Client: How does a binder grip a helical surface where oily side chains lie between charged glutamates? My target is a LigA subunit domain-containing protein of the extradiol ring-cleavage dioxygenase LigAB, from a Chloroflexota bacterium.

The target sequence, possibly a single domain: MSYQALEMLVGEAIIDREFRTRLLNGQRPYILQQYDLTPEERRMLLSIQANSLEEFAGRIYQWLQTQAHPGGATPWLAA

My starting minibinder, 74 residues long: MSAEEKIEEIVKKYLPPDDIEKYEKTKKFFEKIVEAAKEDPELFNAFMLISKGPKPDSEAWPELREVLLAELNQ

Consultant: It has to cover nonpolar patches, such as the target's Val10, Ile14 and Ile15, while leaving acids like Glu7 and Glu54 access to water or a polar partner. Every structure and outcome here is a model's prediction of the interface, not a laboratory measurement. Each mutant is built on the running best and compared with it.

Client: What does W61R do? The binder's Trp61, in helix 4, hydrogen-bonds to the target's Glu7 and rests against Glu7 and Met8.

Consultant: Predicted binding is weaker. Arginine forms a salt bridge with Glu7 and a hydrogen bond to the target's Tyr3, but leaves Met8. The charge pair apparently cannot make up for losing a broad aromatic ring.

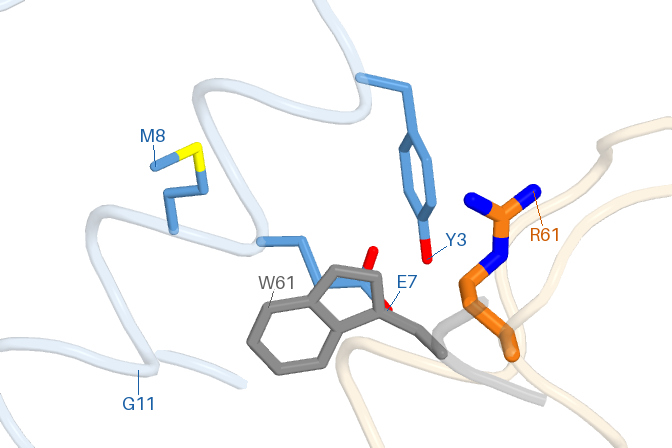
W61R beside target Tyr3, Glu7 and Met8, with the old side chain gray, the new one orange and target residues blue. These views use one predicted model apiece and draw its polar contacts as dashes; the text goes by what most predictions agree on, which may be fewer bonds.

Client: And W61Y, replacing that same tryptophan on the target's Glu7 and Met8?

Consultant: The modelled interaction gets stronger, so this becomes the running best. Tyrosine lies against Glu7 and hydrogen-bonds to its backbone, while the binder's Tyr14 picks up the target's Gln4. A smaller ring with a polar tip may fit better here.

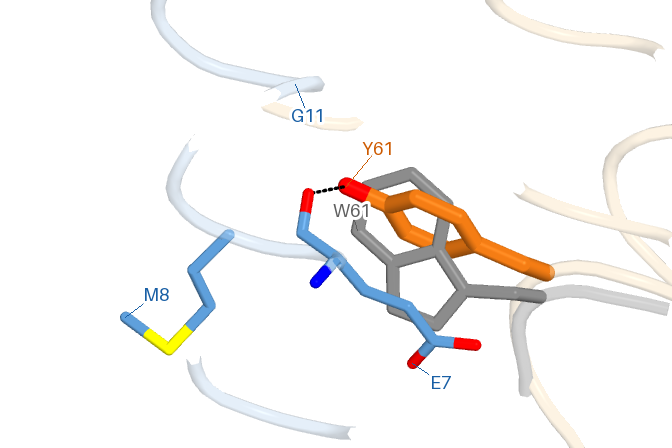
W61Y with target Glu7, Met8 and Gly11.

Client: What about P62K? The binder's Pro62, in helix 4, has no lasting contact with the target.

Consultant: Predicted binding is about the same, and proline stays. Lysine finds no partner either, which probably explains the indifference despite some shifting contacts elsewhere.

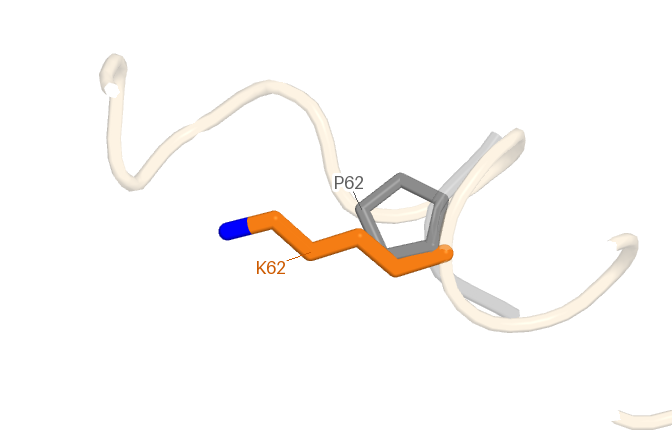
P62K, with no target residue near enough to draw.

Client: In helix 3, the binder's Ala46 sits against the target's Leu53. How does A46I fare?

Consultant: The modelled interaction gets much weaker. The binder has no reliable placement, so there are no new contacts to trust. A branched side chain probably needs more room than this spot offers.

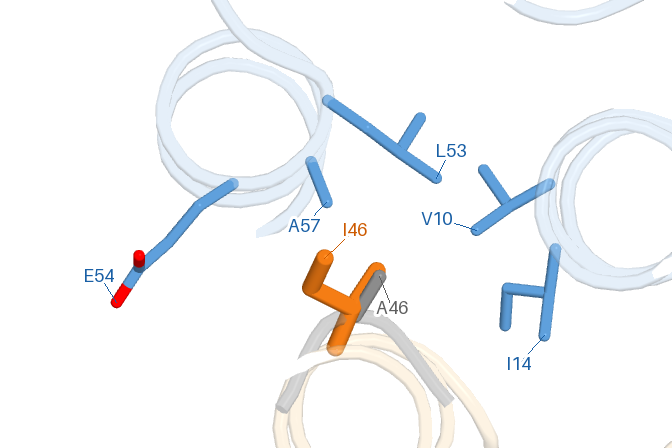
A46I among target Val10, Ile14, Leu53 and Ala57.

Client: And I50Y? The binder's Ile50, also in helix 3, touches the target's Glu7, Val10 and Ile60.

Consultant: That mutant has weaker predicted binding. Tyrosine keeps those partners and adds the target's Leu6 and a hydrogen bond to Glu7's backbone. However, the binder's Leu49 loses the target's Ala57 and Tyr61, suggesting that the ring displaces neighbouring packing.

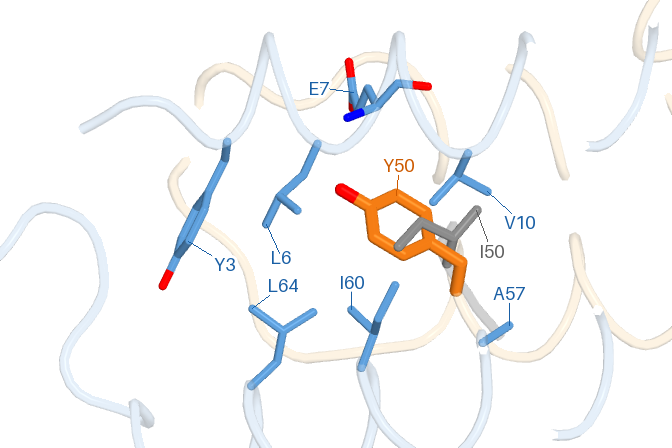
I50Y with target Leu6, Glu7, Val10 and Ile60.

Client: The binder's Gly53, in the loop after helix 3, makes no consistent contact. What happens with G53A?

Consultant: Predicted binding is stronger, and alanine joins the running best. Its methyl group meets the target's Tyr61 and Leu64. It plausibly fills a small nonpolar gap and may also steady the loop, although the binder's Ile50 slips off the target's Ile60.

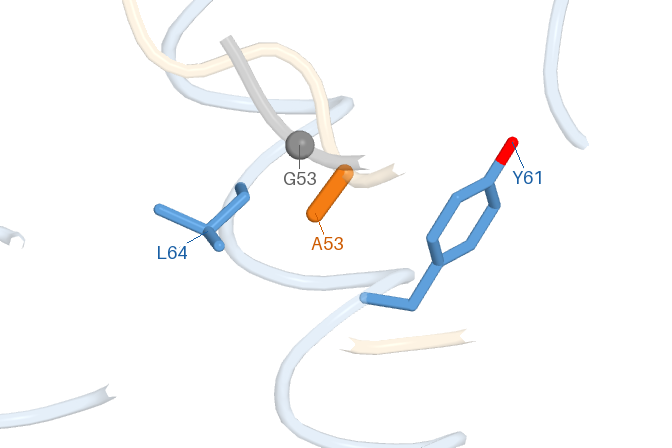
G53A next to target Tyr61 and Leu64.

Client: How about E42R? The binder's Glu42, in helix 3, touches the target's Ser52 and hydrogen-bonds to the backbone of Leu53.

Consultant: Here the modelled interaction gets far weaker. Arginine makes a salt bridge with the target's Glu54, but both original contacts disappear. Leu53 lies at the start of a helix, where exposed backbone NH groups welcome a carboxylate, and arginine likely cannot fill that role.

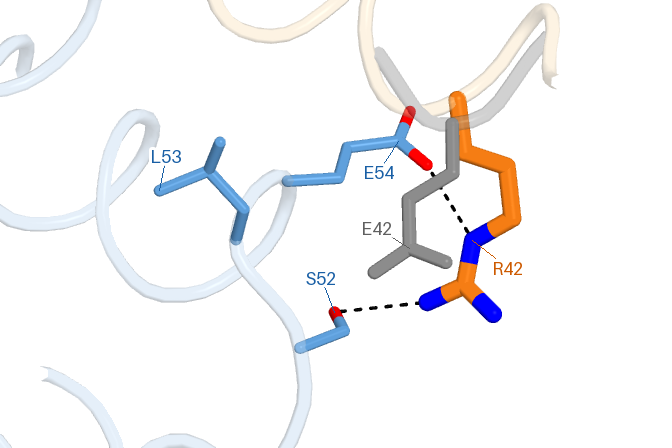
E42R near target Ser52, Leu53 and Glu54.

Client: What does A46W do to the binder's alanine against the target's Leu53?

Consultant: Predicted binding is far weaker, and the model cannot place the binder with confidence. Together with the isoleucine result, this suggests that helix 3 lies too close to the target for a bulky residue here.

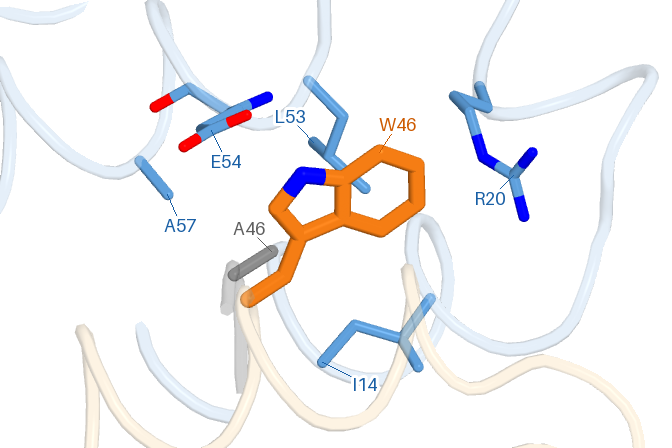
A46W among target Ile14, Arg20, Leu53 and Ala57.

Client: The binder's Lys32, in helix 2, leans on the target's Ile15. What of K32R?

Consultant: The modelled interaction is essentially unchanged, so lysine remains. Arginine leans on Ile15 too, presumably through a similar hydrocarbon stem.

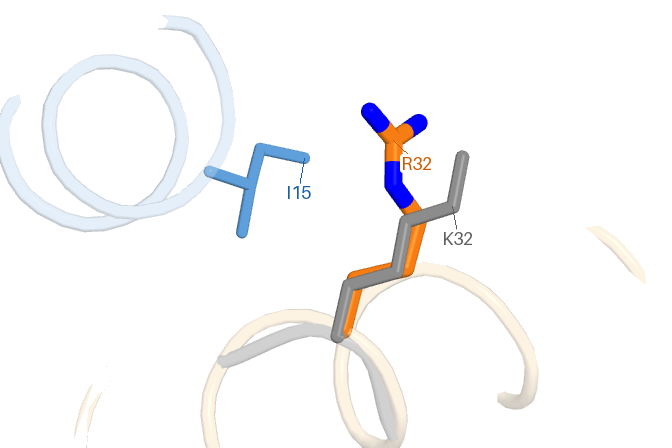
K32R beside target Ile15.

Client: And S58A? The binder's loop residue Ser58 hydrogen-bonds to the target's Glu7 in the starting design, but has no stable contact in the running best.

Consultant: Predicted binding holds about level, and the change is left out. Alanine only grazes Glu7. The serine hydroxyl seems to contribute little in this setting.

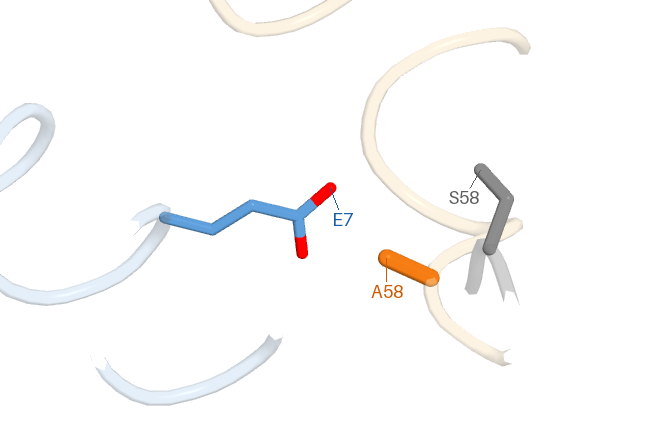
S58A beside target Glu7.

Client: In the same loop, the binder's Lys55 touches the target's Tyr3 and Glu7, forming a salt bridge with the latter. What does K55M do?

Consultant: The modelled interaction gets stronger, and methionine is carried forward. It nestles against the target's Gln4, Glu7 and Leu64, while the binder's Leu49 gains the target's Gly58. A flexible nonpolar chain can probably settle here without the cost of stripping water from a charge.

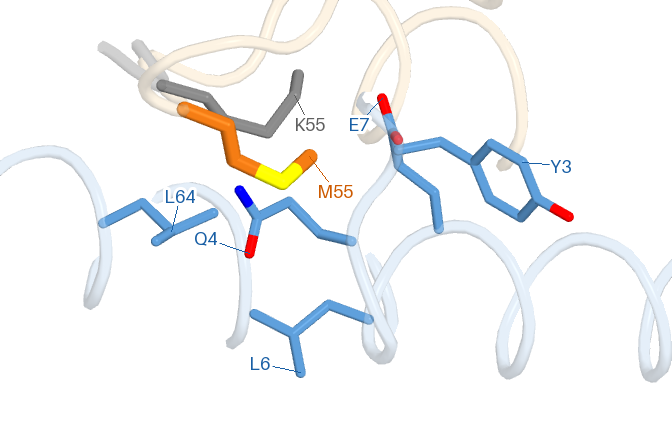
K55M with target Tyr3, Gln4, Glu7 and Leu64.

Client: What about F29Y? The binder's Phe29, in helix 2, covers the target's Gly11, Glu12 and Ile15.

Consultant: With that change, predicted binding is much weaker. Tyrosine keeps Gly11 and Ile15 and hydrogen-bonds to Glu12's backbone, but stops packing against Glu12, and the binder's Ile33 loses Gly11. Glycine lets a ring approach very closely, so even an added hydroxyl may upset the fit.

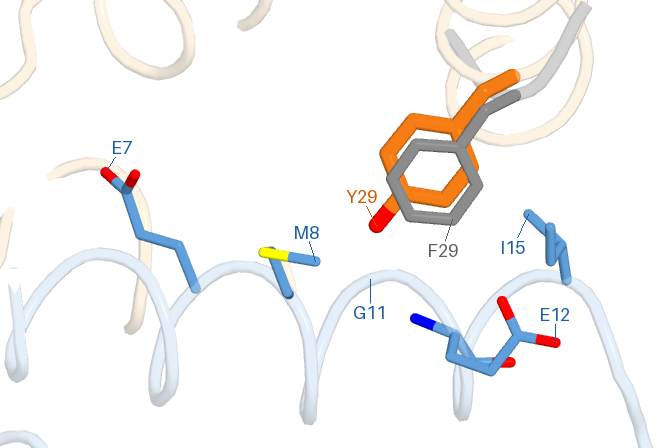
F29Y with target Gly11, Glu12 and Ile15.

Client: The binder's Leu43, in helix 3, contacts the target's Ile14 and Arg20. How does L43W turn out?

Consultant: The modelled interaction gets a great deal weaker. No dependable binding arrangement emerges, so crowding by the large indole ring is only a likely explanation.

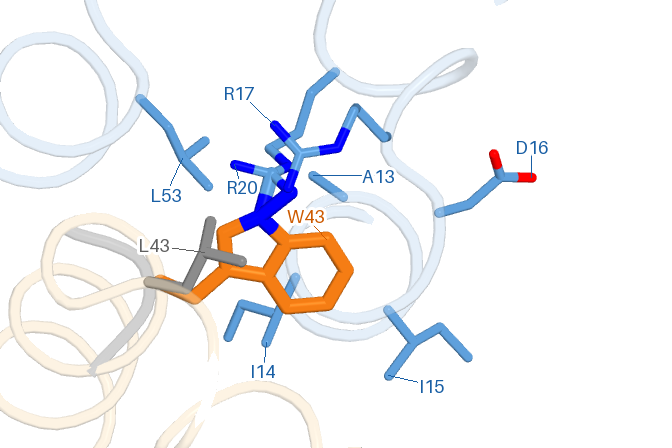
L43W near target Ile14, Arg20 and Leu53.

Client: And I50G? The binder's Ile50 now rests on the target's Glu7 and Val10.

Consultant: Predicted binding is much weaker. Glycine holds no contact, and the binder's Leu49 comes away from the target's Gly58 and Tyr61. Removing the side chain probably leaves a hollow and loosens the helix. Given the tyrosine mutant, a medium-sized nonpolar residue seems to fit best.

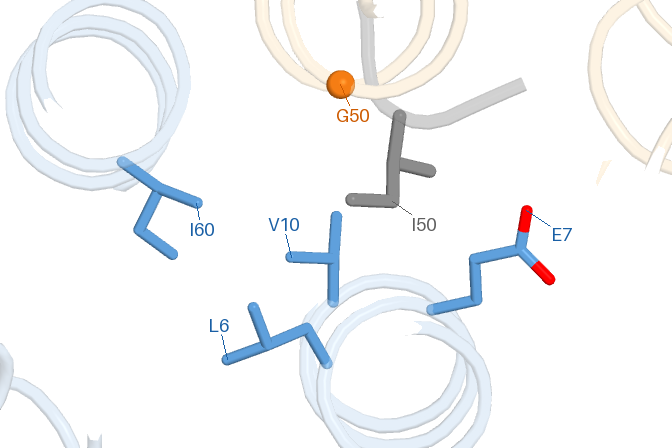
I50G with target Leu6, Glu7, Val10 and Ile60.

Client: What does K32L do to the binder's lysine lying on the target's Ile15?

Consultant: It makes no real difference to predicted binding, so lysine stays. Leucine touches Ile15 just as lysine and arginine do, which suggests that this contact needs some hydrocarbon and cares little about charge.

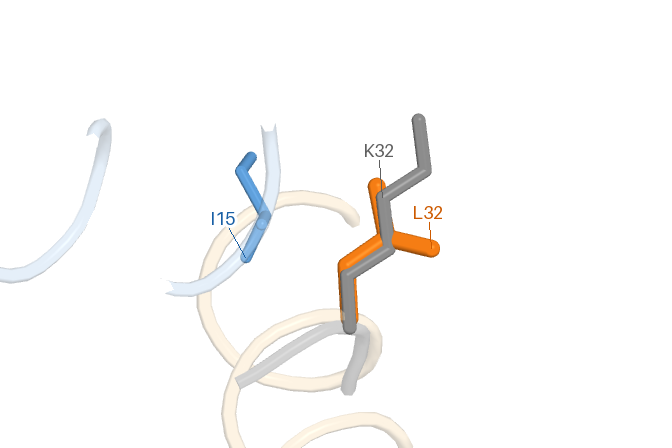
K32L beside target Ile15.

Client: Next door, the binder's Ile33 meets the target's Gly11 and Ile15. What about I33V?

Consultant: The modelled interaction gets weaker. Valine keeps both partners and also touches the target's Ile14, while the binder's Leu49 loses the target's Gly58. The contacts don't clearly explain the result, though a shorter side chain may pack less snugly.

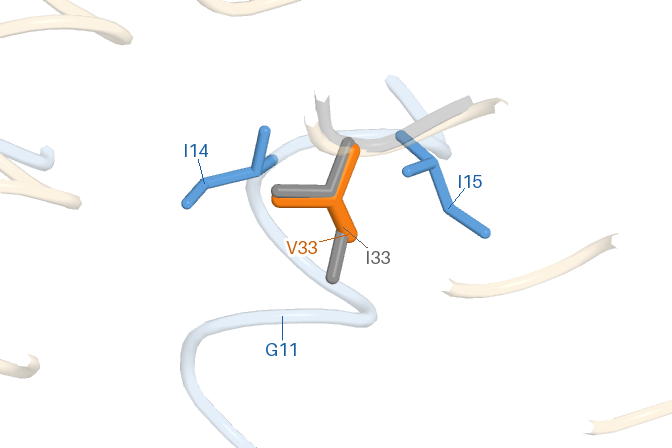
I33V with target Gly11, Ile14 and Ile15.

Client: How does D57V fare? The binder's Asp57, in the loop, hydrogen-bonds through its backbone to the target's Ser2.

Consultant: Weaker binding is predicted. Valine merely brushes the target's Gln4, the Ser2 bond is gone, and the binder's Ile50 leaves the target's Glu7. Since that bond uses the backbone, aspartate may help indirectly by favoring a suitable loop shape.

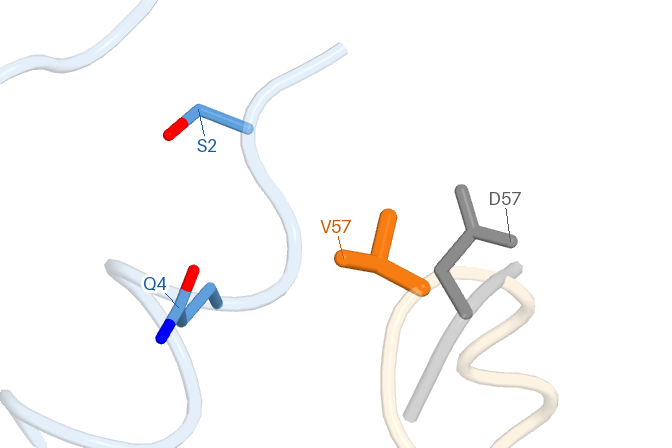
D57V near target Ser2 and Gln4.

Client: And Y61N? The binder's Tyr61 lies against the target's Glu7 and hydrogen-bonds to its backbone.

Consultant: The modelled interaction gets far weaker. Asparagine still hydrogen-bonds to Glu7 but no longer packs against it, and the binder's Leu49 loses the target's Gly58 and Tyr61. As with arginine, polar bonding seems a poor substitute for an aromatic ring.

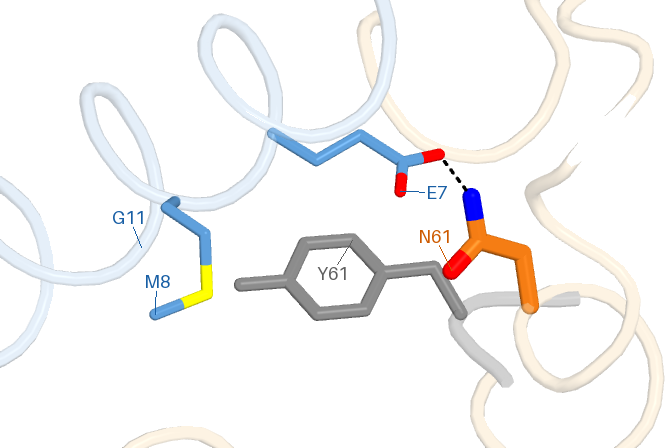
Y61N with target Glu7, Met8 and Gly11.

Client: What happens with D57Y, at the binder aspartate whose backbone bonds to the target's Ser2?

Consultant: Predicted binding is weaker. Tyrosine reaches the target's Leu64, but the Ser2 bond is lost. The binder's Ala53 also leaves the target's Tyr61, and its Met55 leaves Glu7. Like valine, tyrosine may rearrange the loop at the expense of existing contacts.

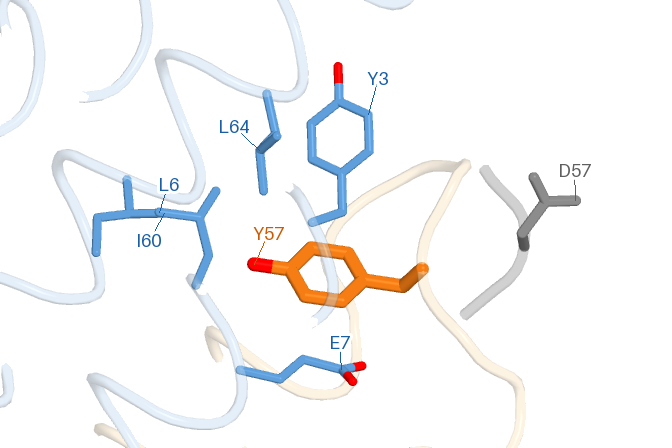
D57Y near target Tyr3, Glu7 and Leu64, with the old binder laid onto the new pose.

Client: Which design comes out best overall?

Consultant: The one combining W61Y, G53A and K55M. Its predicted binding is much stronger than the starting design's, and its interface is modelled with confidence.

Its sequence is: MSAEEKIEEIVKKYLPPDDIEKYEKTKKFFEKIVEAAKEDPELFNAFMLISKAPMPDSEAYPELREVLLAELNQ

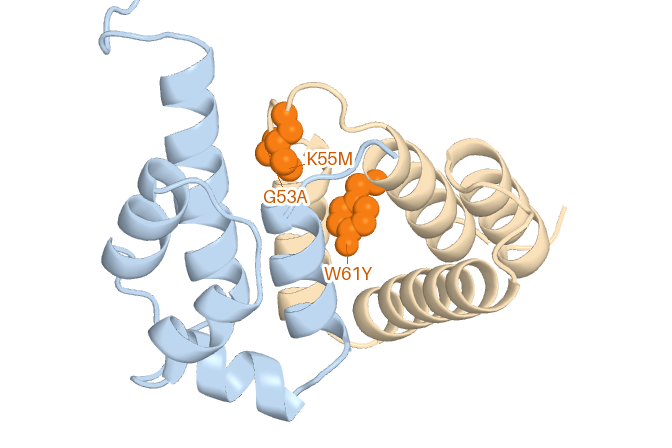
The whole final complex, with the target pale blue, the binder pale orange and side chains that differ from the start as orange spheres.

Client: So what does this target want from a binder?

Consultant: The predictions favor closely fitted nonpolar packing. On the binder, that means Phe29 and Ile33 over the target's Gly11 and Ile15, Leu43 against Ile14, a small Ala46 against Leu53, and Ile50 on Val10. The binder's Phe47 and Leu49 add packing, though neither is varied here. In the loop, Ala53 and Met55 cover the target's Tyr61 and Leu64, respectively.

The favored polar contacts involve the backbone: the binder's Glu42 bonds to the main chain of the target's Leu53, its aromatic Tyr61 to that of Glu7, and its Asp57 uses its own main chain to reach Ser2. Binder positions 32, 58 and 62 tolerate the changes tried.

The predictions argue against extra bulk at binder positions 29, 43, 46 and 50, against trimming 33 or 50, against valine or tyrosine at 57, and against giving up the ring at 61. They also discourage trading a good fit for a salt bridge to the target's Glu7 or Glu54.